User: The target is the toxin-binding domain of a Pseudoalteromonas Xre/MbcA/ParS antitoxin: MKSSGVYAFASLMGWDMATVANALGTTSATLSRCKSKSLSSQTSEHAIEVARLSMVGINYFGNIENWNAWLNTAHIQFNSRAPRLVLNSIRGRELIKNVIKQLQYGFTA

The starting binder is a nanobody: QVQLVESGGGLVQPGGSLRLSCAASGITLTDSIAGWYRQAPGKQRELVARSFYASGTNYADSVKGRFTISRDNDKSTVYLQMNSLKPEDTAVYYCNIFYIDDSTYSLEESWGQGTQVTVSS

Folding the sequences together gives this model.
């Protein structure tokens, strides 16, 4: 994908470049070198998955600010760490999805 | 290609109402984040209202209780109902949509060209 999509996503979320780079499993320097260019396949897949997860989180938590607050708060389900720290891993994103699903089920059941 | 066309702006007296429309072509709104932004002369563009497809809305403090964002996903249209308009609401209003494009495997953001709203006594 074009790097401009990642910059648009970062702007929407209010994330600085270090934050978005870490979520994508890359560095600010790498993203800066790709400015106006296409990202690698791996970075592109991470970006799509983080964005999909963020859409789920925004819809559950009601807005971007609440999603960000939840991501940055330590939770027992994440070994008393912020979920933001596990965004760059498949298992971390699956845990986030599962926790949100449990919250939704508890509110709808 | 995604295109956004705003309409419904104009000149109105203080206390009046306007309804802005943003017709989106080439996209389904269902899984998108839609918003209205405004930019007054000499000021930075600011968020006015945002709609999250399933349930959520968010408003700037200066417009809460006066403006309502809504969407009609069947018509691919986003609306901004503006009531109790004030001179400080004078600005160019822009529609914005962010979405994930599965067909091109990309993250996309689209802006309209803007519609002028002028509130004058």
């Amino acid at each position: 994908m074009k790097s401009s999509g990642v910059y648009a996503f970062a702007s929407l979320m209010g994330w600085d470049m270090a934050t978005v780079a870490n979520a994508l499993g890359t560095t600010s320097a790498t993203l800066s070198r790709c400015k106006s260019k296409s990202l690698s396949s791996q970075t592109s897949e991470h970006a799509i998955e983080v964005a999909r997860l963020s859409m789920v989180g925004i819809n559950y938590f009601g807005n971007i600010e609440n999603w960000n607050a939840w991501l940055n708060t330590a939770h027992i389900q994440f070994n008393s760490r912020a979920p933001r720290l596990v965004l760059n891993s498949i298992r971390g994103r699956e845990l986030i999805k599962n926790v949100i699903k449990q919250l939704q089920y508890g509110f709808t059941a | 290609q995604v295109q956004l066309v705003e309409s419904g702006g104009g000149l109105v007296q203080p206390g009046g109402s306007l309804r802005l429309s943003c017709a989106a072509s080439g996209i389904t709104l269902t899984d998108s984040i839609a918003g209205w932004y405004r930019q007054a002369p000499g000021k930075q563009r600011e968020l006015v209202a945002r709609s999250f497809y399933a349930s959520g809305t968010n408003y700037a403090d200066s417009v809460k209780g006066r403006f309502t964002i809504s969407r009609d996903n069947d018509k691919s249209t986003v609306y901004l109902q503006m009531n109790s308009l004030k001179p400080e609401d004078t600005a160019v209003y822009y529609c914005n949509i962010f979405y994930i494009d599965d067909s091109t495997y990309s993250l996309e953001e689209s802006w309209g060209q803007g519609t002028q709203v002028t509130v004058s006594s």

Where does it sit?

Advisor: On a largely hydrophobic, helical surface that includes the target's Phe9, Leu12, Ile48 and Met55, bordered by Lys2, Arg52 and Asn63. Numbering runs sequentially along each chain, with no antibody scheme. Nothing here has been made or tested; all structures and binding effects are predictions.

User: True or false: N58D strengthens binding.

Advisor: True, predicted binding improves, and this design becomes the current lead. In CDR2, Asn58 has no steady contact, while Asp58 grazes the target's Asn63. The carboxylate may suit that amide, though so faint a contact explains little.

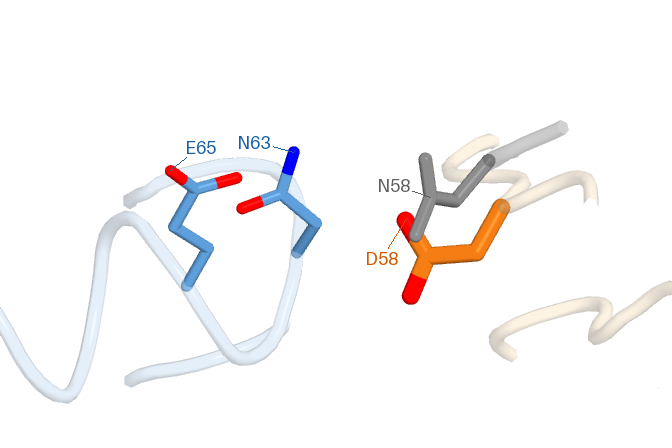
N58D near the target's Asn63 and Glu65, with the old side chain gray, the new one orange and target residues blue. These views use one predicted model apiece and draw its polar contacts as dashes; the text counts only contacts that most of the models share.

User: Tell me if R50I compromises binding.

Advisor: Yes, severely, in the prediction. CDR2's Arg50 rests against the target's Leu12 and Ile64, which isoleucine only brushes. Arginine's long aliphatic stem probably supplies reach that a shorter, branched chain lacks.

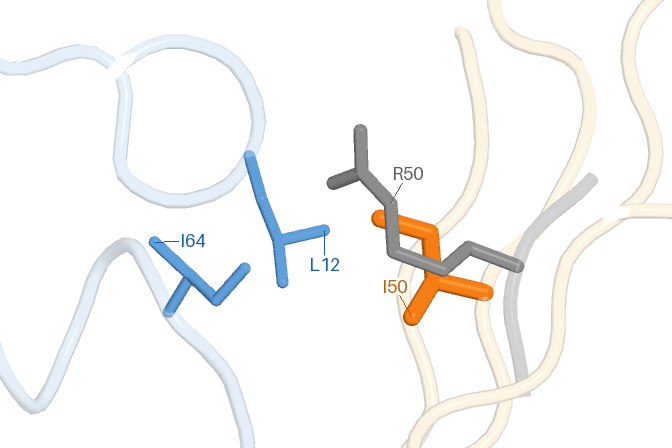
R50I beside the target's Leu12 and Ile64.

User: Verdict on G56I, I100T and S106G together?

Advisor: Predicted to be highly detrimental, with no reliable placement on the target. In the current lead, CDR3's Ile100 covers the target's Ile48, Ala51 and Arg52, while binder Gly56 and Ser106 make only glancing contacts. Threonine offers less hydrophobic surface, but any of the three could be responsible.

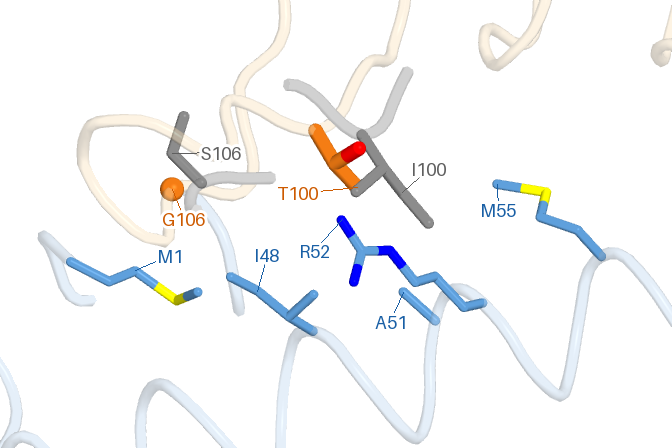
I100T and S106G with the target's Met1, Ile48, Ala51, Arg52 and Met55.

User: True or false: S106H strengthens binding.

Advisor: False; modelled binding gets weaker. Serine and histidine both just skim the target's Met1 and Ile48, so the contacts don't explain the decline.

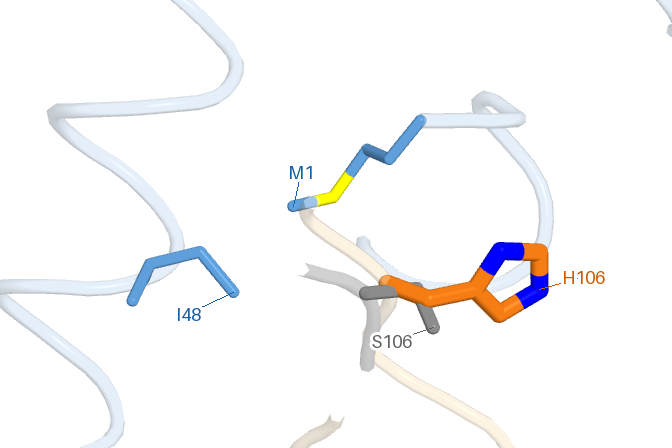
S106H near the target's Met1 and Ile48.

User: Tell me if L107N compromises binding.

Advisor: Yes, it is predicted to. CDR3's Leu107 nestles among the target's Met1, Gly5, Phe9, Ala47, Ile48 and Ala51. Asparagine keeps only Met1 and Gly5, presumably because a polar amide suits this greasy pocket poorly.

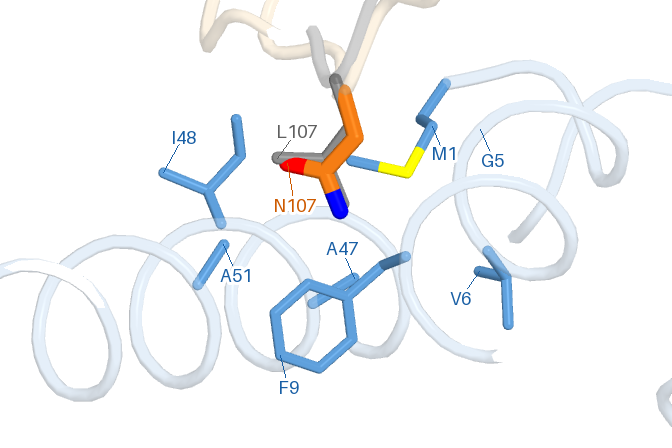
L107N among the target's Met1, Gly5, Phe9, Ala47, Ile48 and Ala51.

User: Verdict on R50V?

Advisor: Strongly detrimental in the prediction, and the complex becomes uncertain. Valine is shorter even than isoleucine, which supports the idea that this position needs length to reach the target's Leu12 and Ile64.

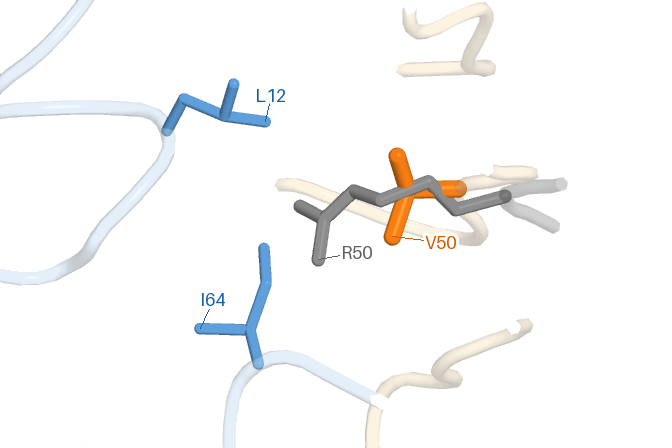
R50V with the target's Leu12 and Ile64.

User: True or false: combining A54R, D102E and S106E strengthens binding.

Advisor: True, computed binding improves, and all three enter the current lead. Arg54 keeps alanine's contact with the target's Asn59, and Glu102 keeps aspartate's salt bridge to target Arg52. Glu106 goes beyond serine's light touch, lying against the target's Met1 and Lys2 and hydrogen-bonding to the Lys2 backbone. Binder Glu108 gains a salt bridge to that lysine, while Leu107 loses target Ala47 and Ile48. Gripping the target's N-terminus plausibly helps, but no single substitution can be credited.

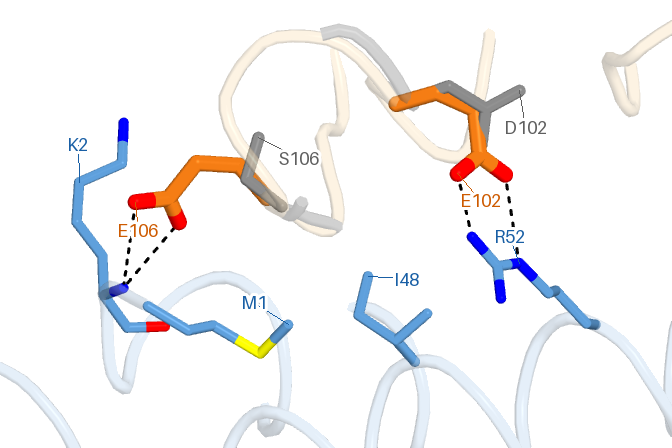
S106E and D102E with the target's Met1, Lys2, Ile48 and Arg52.

User: Tell me if Y105F compromises binding.

Advisor: No, predicted binding is intact but about the same, so the current lead stays. CDR3's Tyr105 only grazes the target's Met1, Ile48 and Arg52, whereas phenylalanine settles against Ser44, Glu45 and Ile48. The hydroxyl seems dispensable.

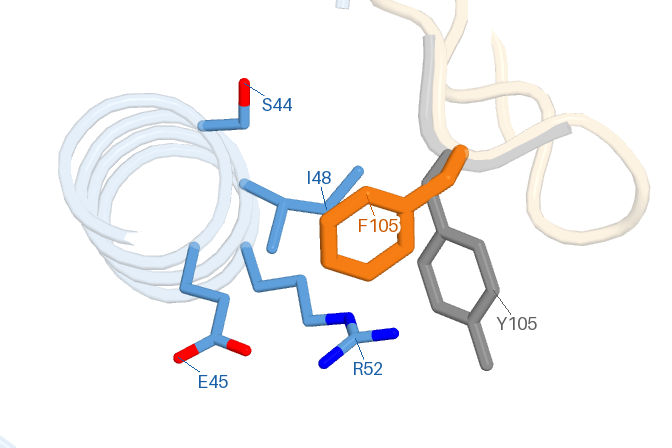
Y105F beside the target's Ser44, Glu45, Ile48 and Arg52.

User: Verdict on F52V, E106L and E108Q together?

Advisor: Predicted to be very detrimental, leaving no trustworthy binding geometry. The design removes both acids that engage the target's Lys2, plus the CDR2 ring lying against target Ile58, Asn63 and Ile64. Their effects can't be separated.

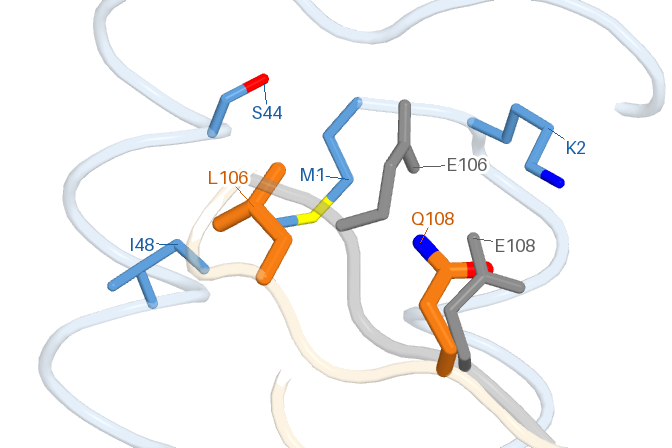
E106L and E108Q laid onto the earlier design's pose, near the target's Met1, Lys2, Ser44 and Ile48.

User: True or false: S103E strengthens binding.

Advisor: False; predicted binding is essentially unchanged, and the current lead stands. Neither side chain at this CDR3 position holds a steady target contact, so the added charge apparently finds no partner.

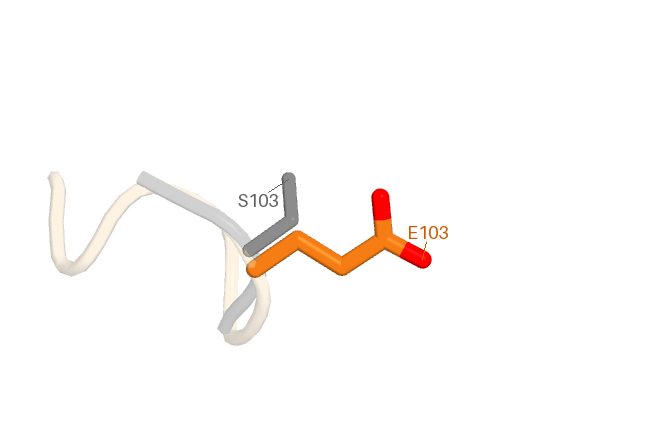
S103E, with no target residue close enough to draw.

User: Tell me if F98L compromises binding.

Advisor: Yes, heavily, in the model, which no longer settles on an arrangement. CDR3's Phe98 spans the target's Ala8, Phe9, Leu12 and Met55. Leucine is hydrophobic too, so the ring's size and flat shape probably matter.

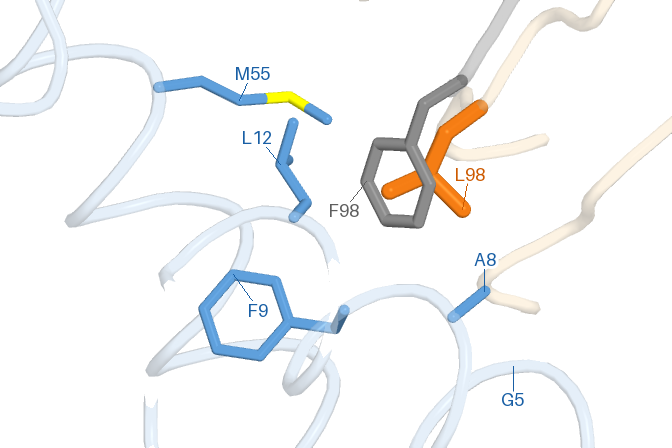
F98L among the target's Gly5, Ala8, Phe9, Leu12 and Met55.

User: Verdict on Y53R, F98N and L107Q together?

Advisor: Highly detrimental by prediction, with no dependable docking. CDR2 gives up a tyrosine that leans on the target's Asn59, and two hydrophobic CDR3 residues flanking target Phe9 turn polar. That fits the earlier setbacks at binder positions 98 and 107, without isolating a cause.

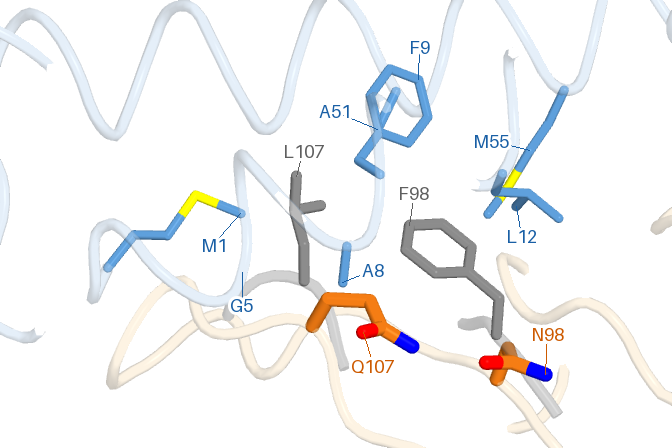
L107Q and F98N with the target's Met1, Phe9, Leu12, Ala51 and Met55.

User: True or false: E106I strengthens binding.

Advisor: False; predicted binding gets much weaker, and the binder's position is unresolved. Isoleucine's side chain cannot hydrogen-bond to the backbone of the target's Lys2 or complement its charge, which suggests Glu106's carboxylate matters here.

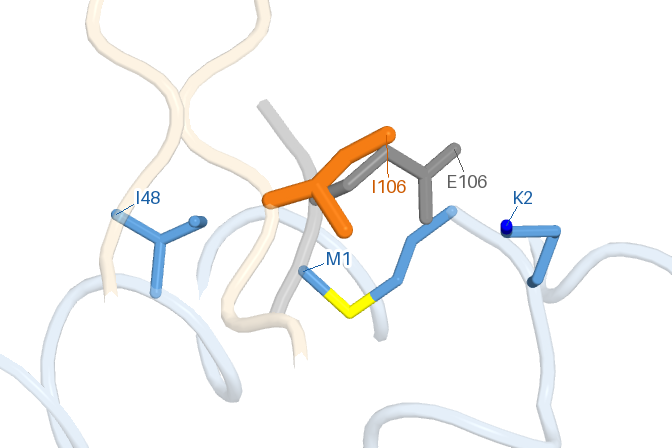
E106I laid onto the earlier design's pose, near the target's Met1, Lys2 and Ile48.

User: Tell me if combining Y105R, E106D and E109L compromises binding.

Advisor: No, computed binding is about level, and the current lead is kept. Arg105 trades tyrosine's light touches for firmer contact with the target's Ile48 and a salt bridge to Glu45, but approaches the like-charged Arg52. Asp106 retains the hydrogen bond to target Lys2 without glutamate's packing. Leu109 meets target Ala8 as glutamate does, while binder Phe98 loses it. Gains and losses may cancel.

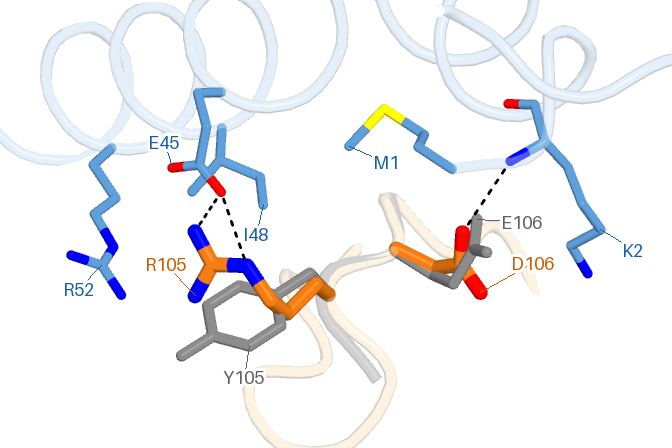
Y105R and E106D with the target's Met1, Lys2, Glu45, Ile48 and Arg52.

User: Verdict on Y53V, E106D and E108F together?

Advisor: Detrimental, as modelled. Val53 loses tyrosine's contact with the target's Asn59, Phe108 forfeits the salt bridge to Lys2, and Asp106 merely brushes Met1, Lys2 and Ile48. Since the previous design tolerates Asp106, the other substitutions or the combination look more suspect.

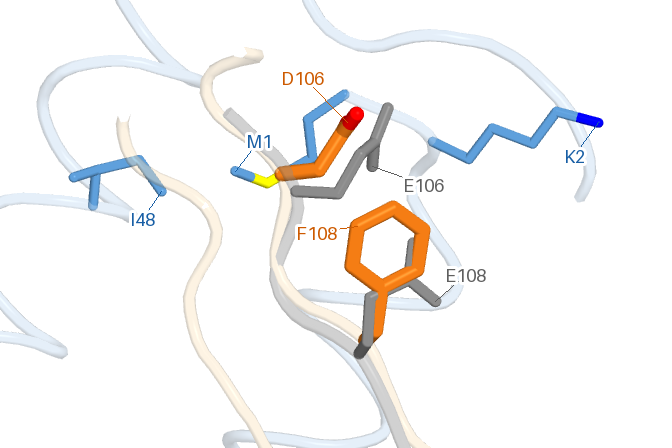
E106D and E108F near the target's Met1, Lys2 and Ile48.

User: True or false: combining I33Y, Y53W and E108Q strengthens binding.

Advisor: False; it is predicted to weaken. In CDR1, Tyr33 keeps isoleucine's contacts with the target's Leu12 and Met55, adding Ile58 and a hydrogen bond to the Met55 backbone. Trp53 shifts from target Asn59 to Met55, and Gln108 loses the Lys2 salt bridge. Binder Arg50, Phe98 and Leu107 lose target Ile64, Met55 and Ala51 respectively, although Leu107 regains Ile48. The larger rings may be displacing useful packing.

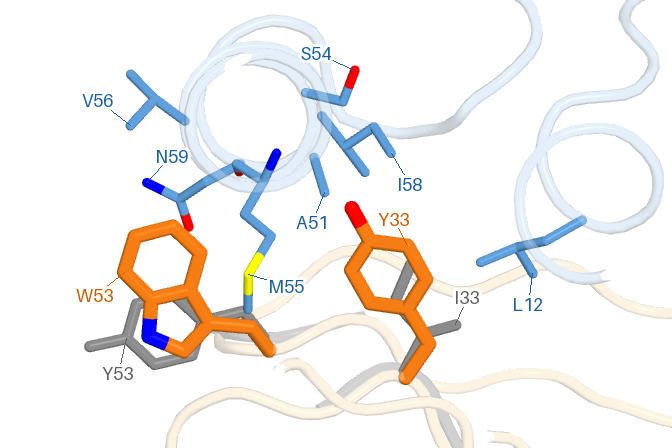
I33Y and Y53W with the target's Leu12, Met55, Ile58 and Asn59.

User: Tell me if combining R54N, G56E and Y105K compromises binding.

Advisor: Yes, badly, according to the prediction, which finds no convincing complex. In the current lead, Arg54 touches the target's Asn59 and Gly56 skims Gly62. Lys105 could repel target Arg52, but an earlier design tolerates arginine there, so the cause is unclear.

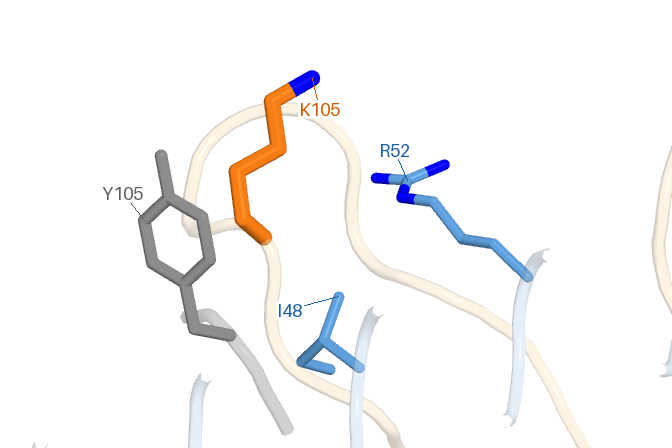
Y105K near the target's Ile48 and Arg52.

User: Verdict on F52N?

Advisor: Predicted to be beneficial, and it becomes the current lead. Asparagine keeps phenylalanine's contacts with the target's Ile58 and Asn63 but drops Ile64. A small amide may suit this partly polar edge, though the contacts alone don't explain the gain.

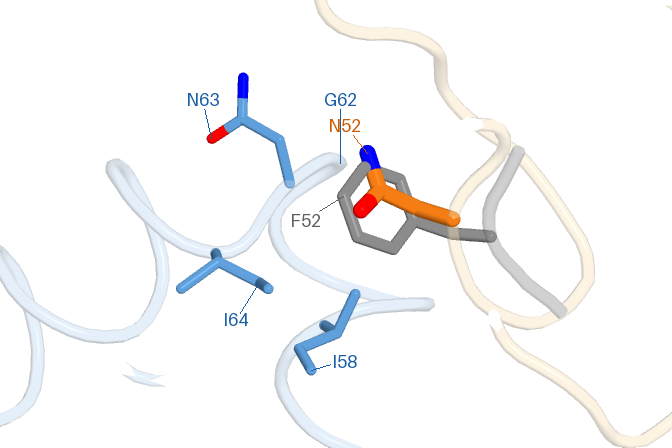
F52N beside the target's Ile58, Gly62, Asn63 and Ile64.

User: Which design is best overall?

Advisor: That one, carrying F52N, A54R, N58D, D102E and S106E: QVQLVESGGGLVQPGGSLRLSCAASGITLTDSIAGWYRQAPGKQRELVARSNYRSGTDYADSVKGRFTISRDNDKSTVYLQMNSLKPEDTAVYYCNIFYIDESTYELEESWGQGTQVTVSS

It is predicted to bind far better than the start, with a confidently modelled interface where binder Ser55 and Asp58 hydrogen-bond to the target's Asn59 and Asn63.

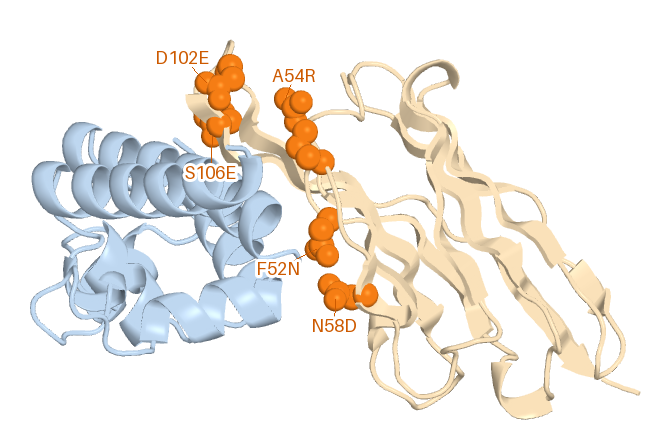
The final complex, with the target pale blue, the binder pale orange and side chains that differ from the start as orange spheres.

User: What does this target want from a binder?

Advisor: The predictions favor a hydrophobic center with polar edges. In the center, they favor the binder's aromatic Phe98 against target Phe9, Leu12 and Met55, and nonpolar Leu107 against Phe9 and Ala51. Binder Ile33 and Ile100 add packing, though neither is varied alone. CDR2 does best with long Arg50 reaching target Ile64, and with Asn52 and Asp58 near target Asn63.

At the other edge, they favor an acid at binder position 106 for the target's Lys2, while an acid at 102 pairs with target Arg52. Binder Glu108 may be worth keeping, since every design replacing it does worse, though always alongside other substitutions. Binder positions 103 and 105 look more tolerant. The predictions disfavor short branched chains at binder position 50, a smaller residue at 98, a hydrophobic one at 106 and a polar one at 107.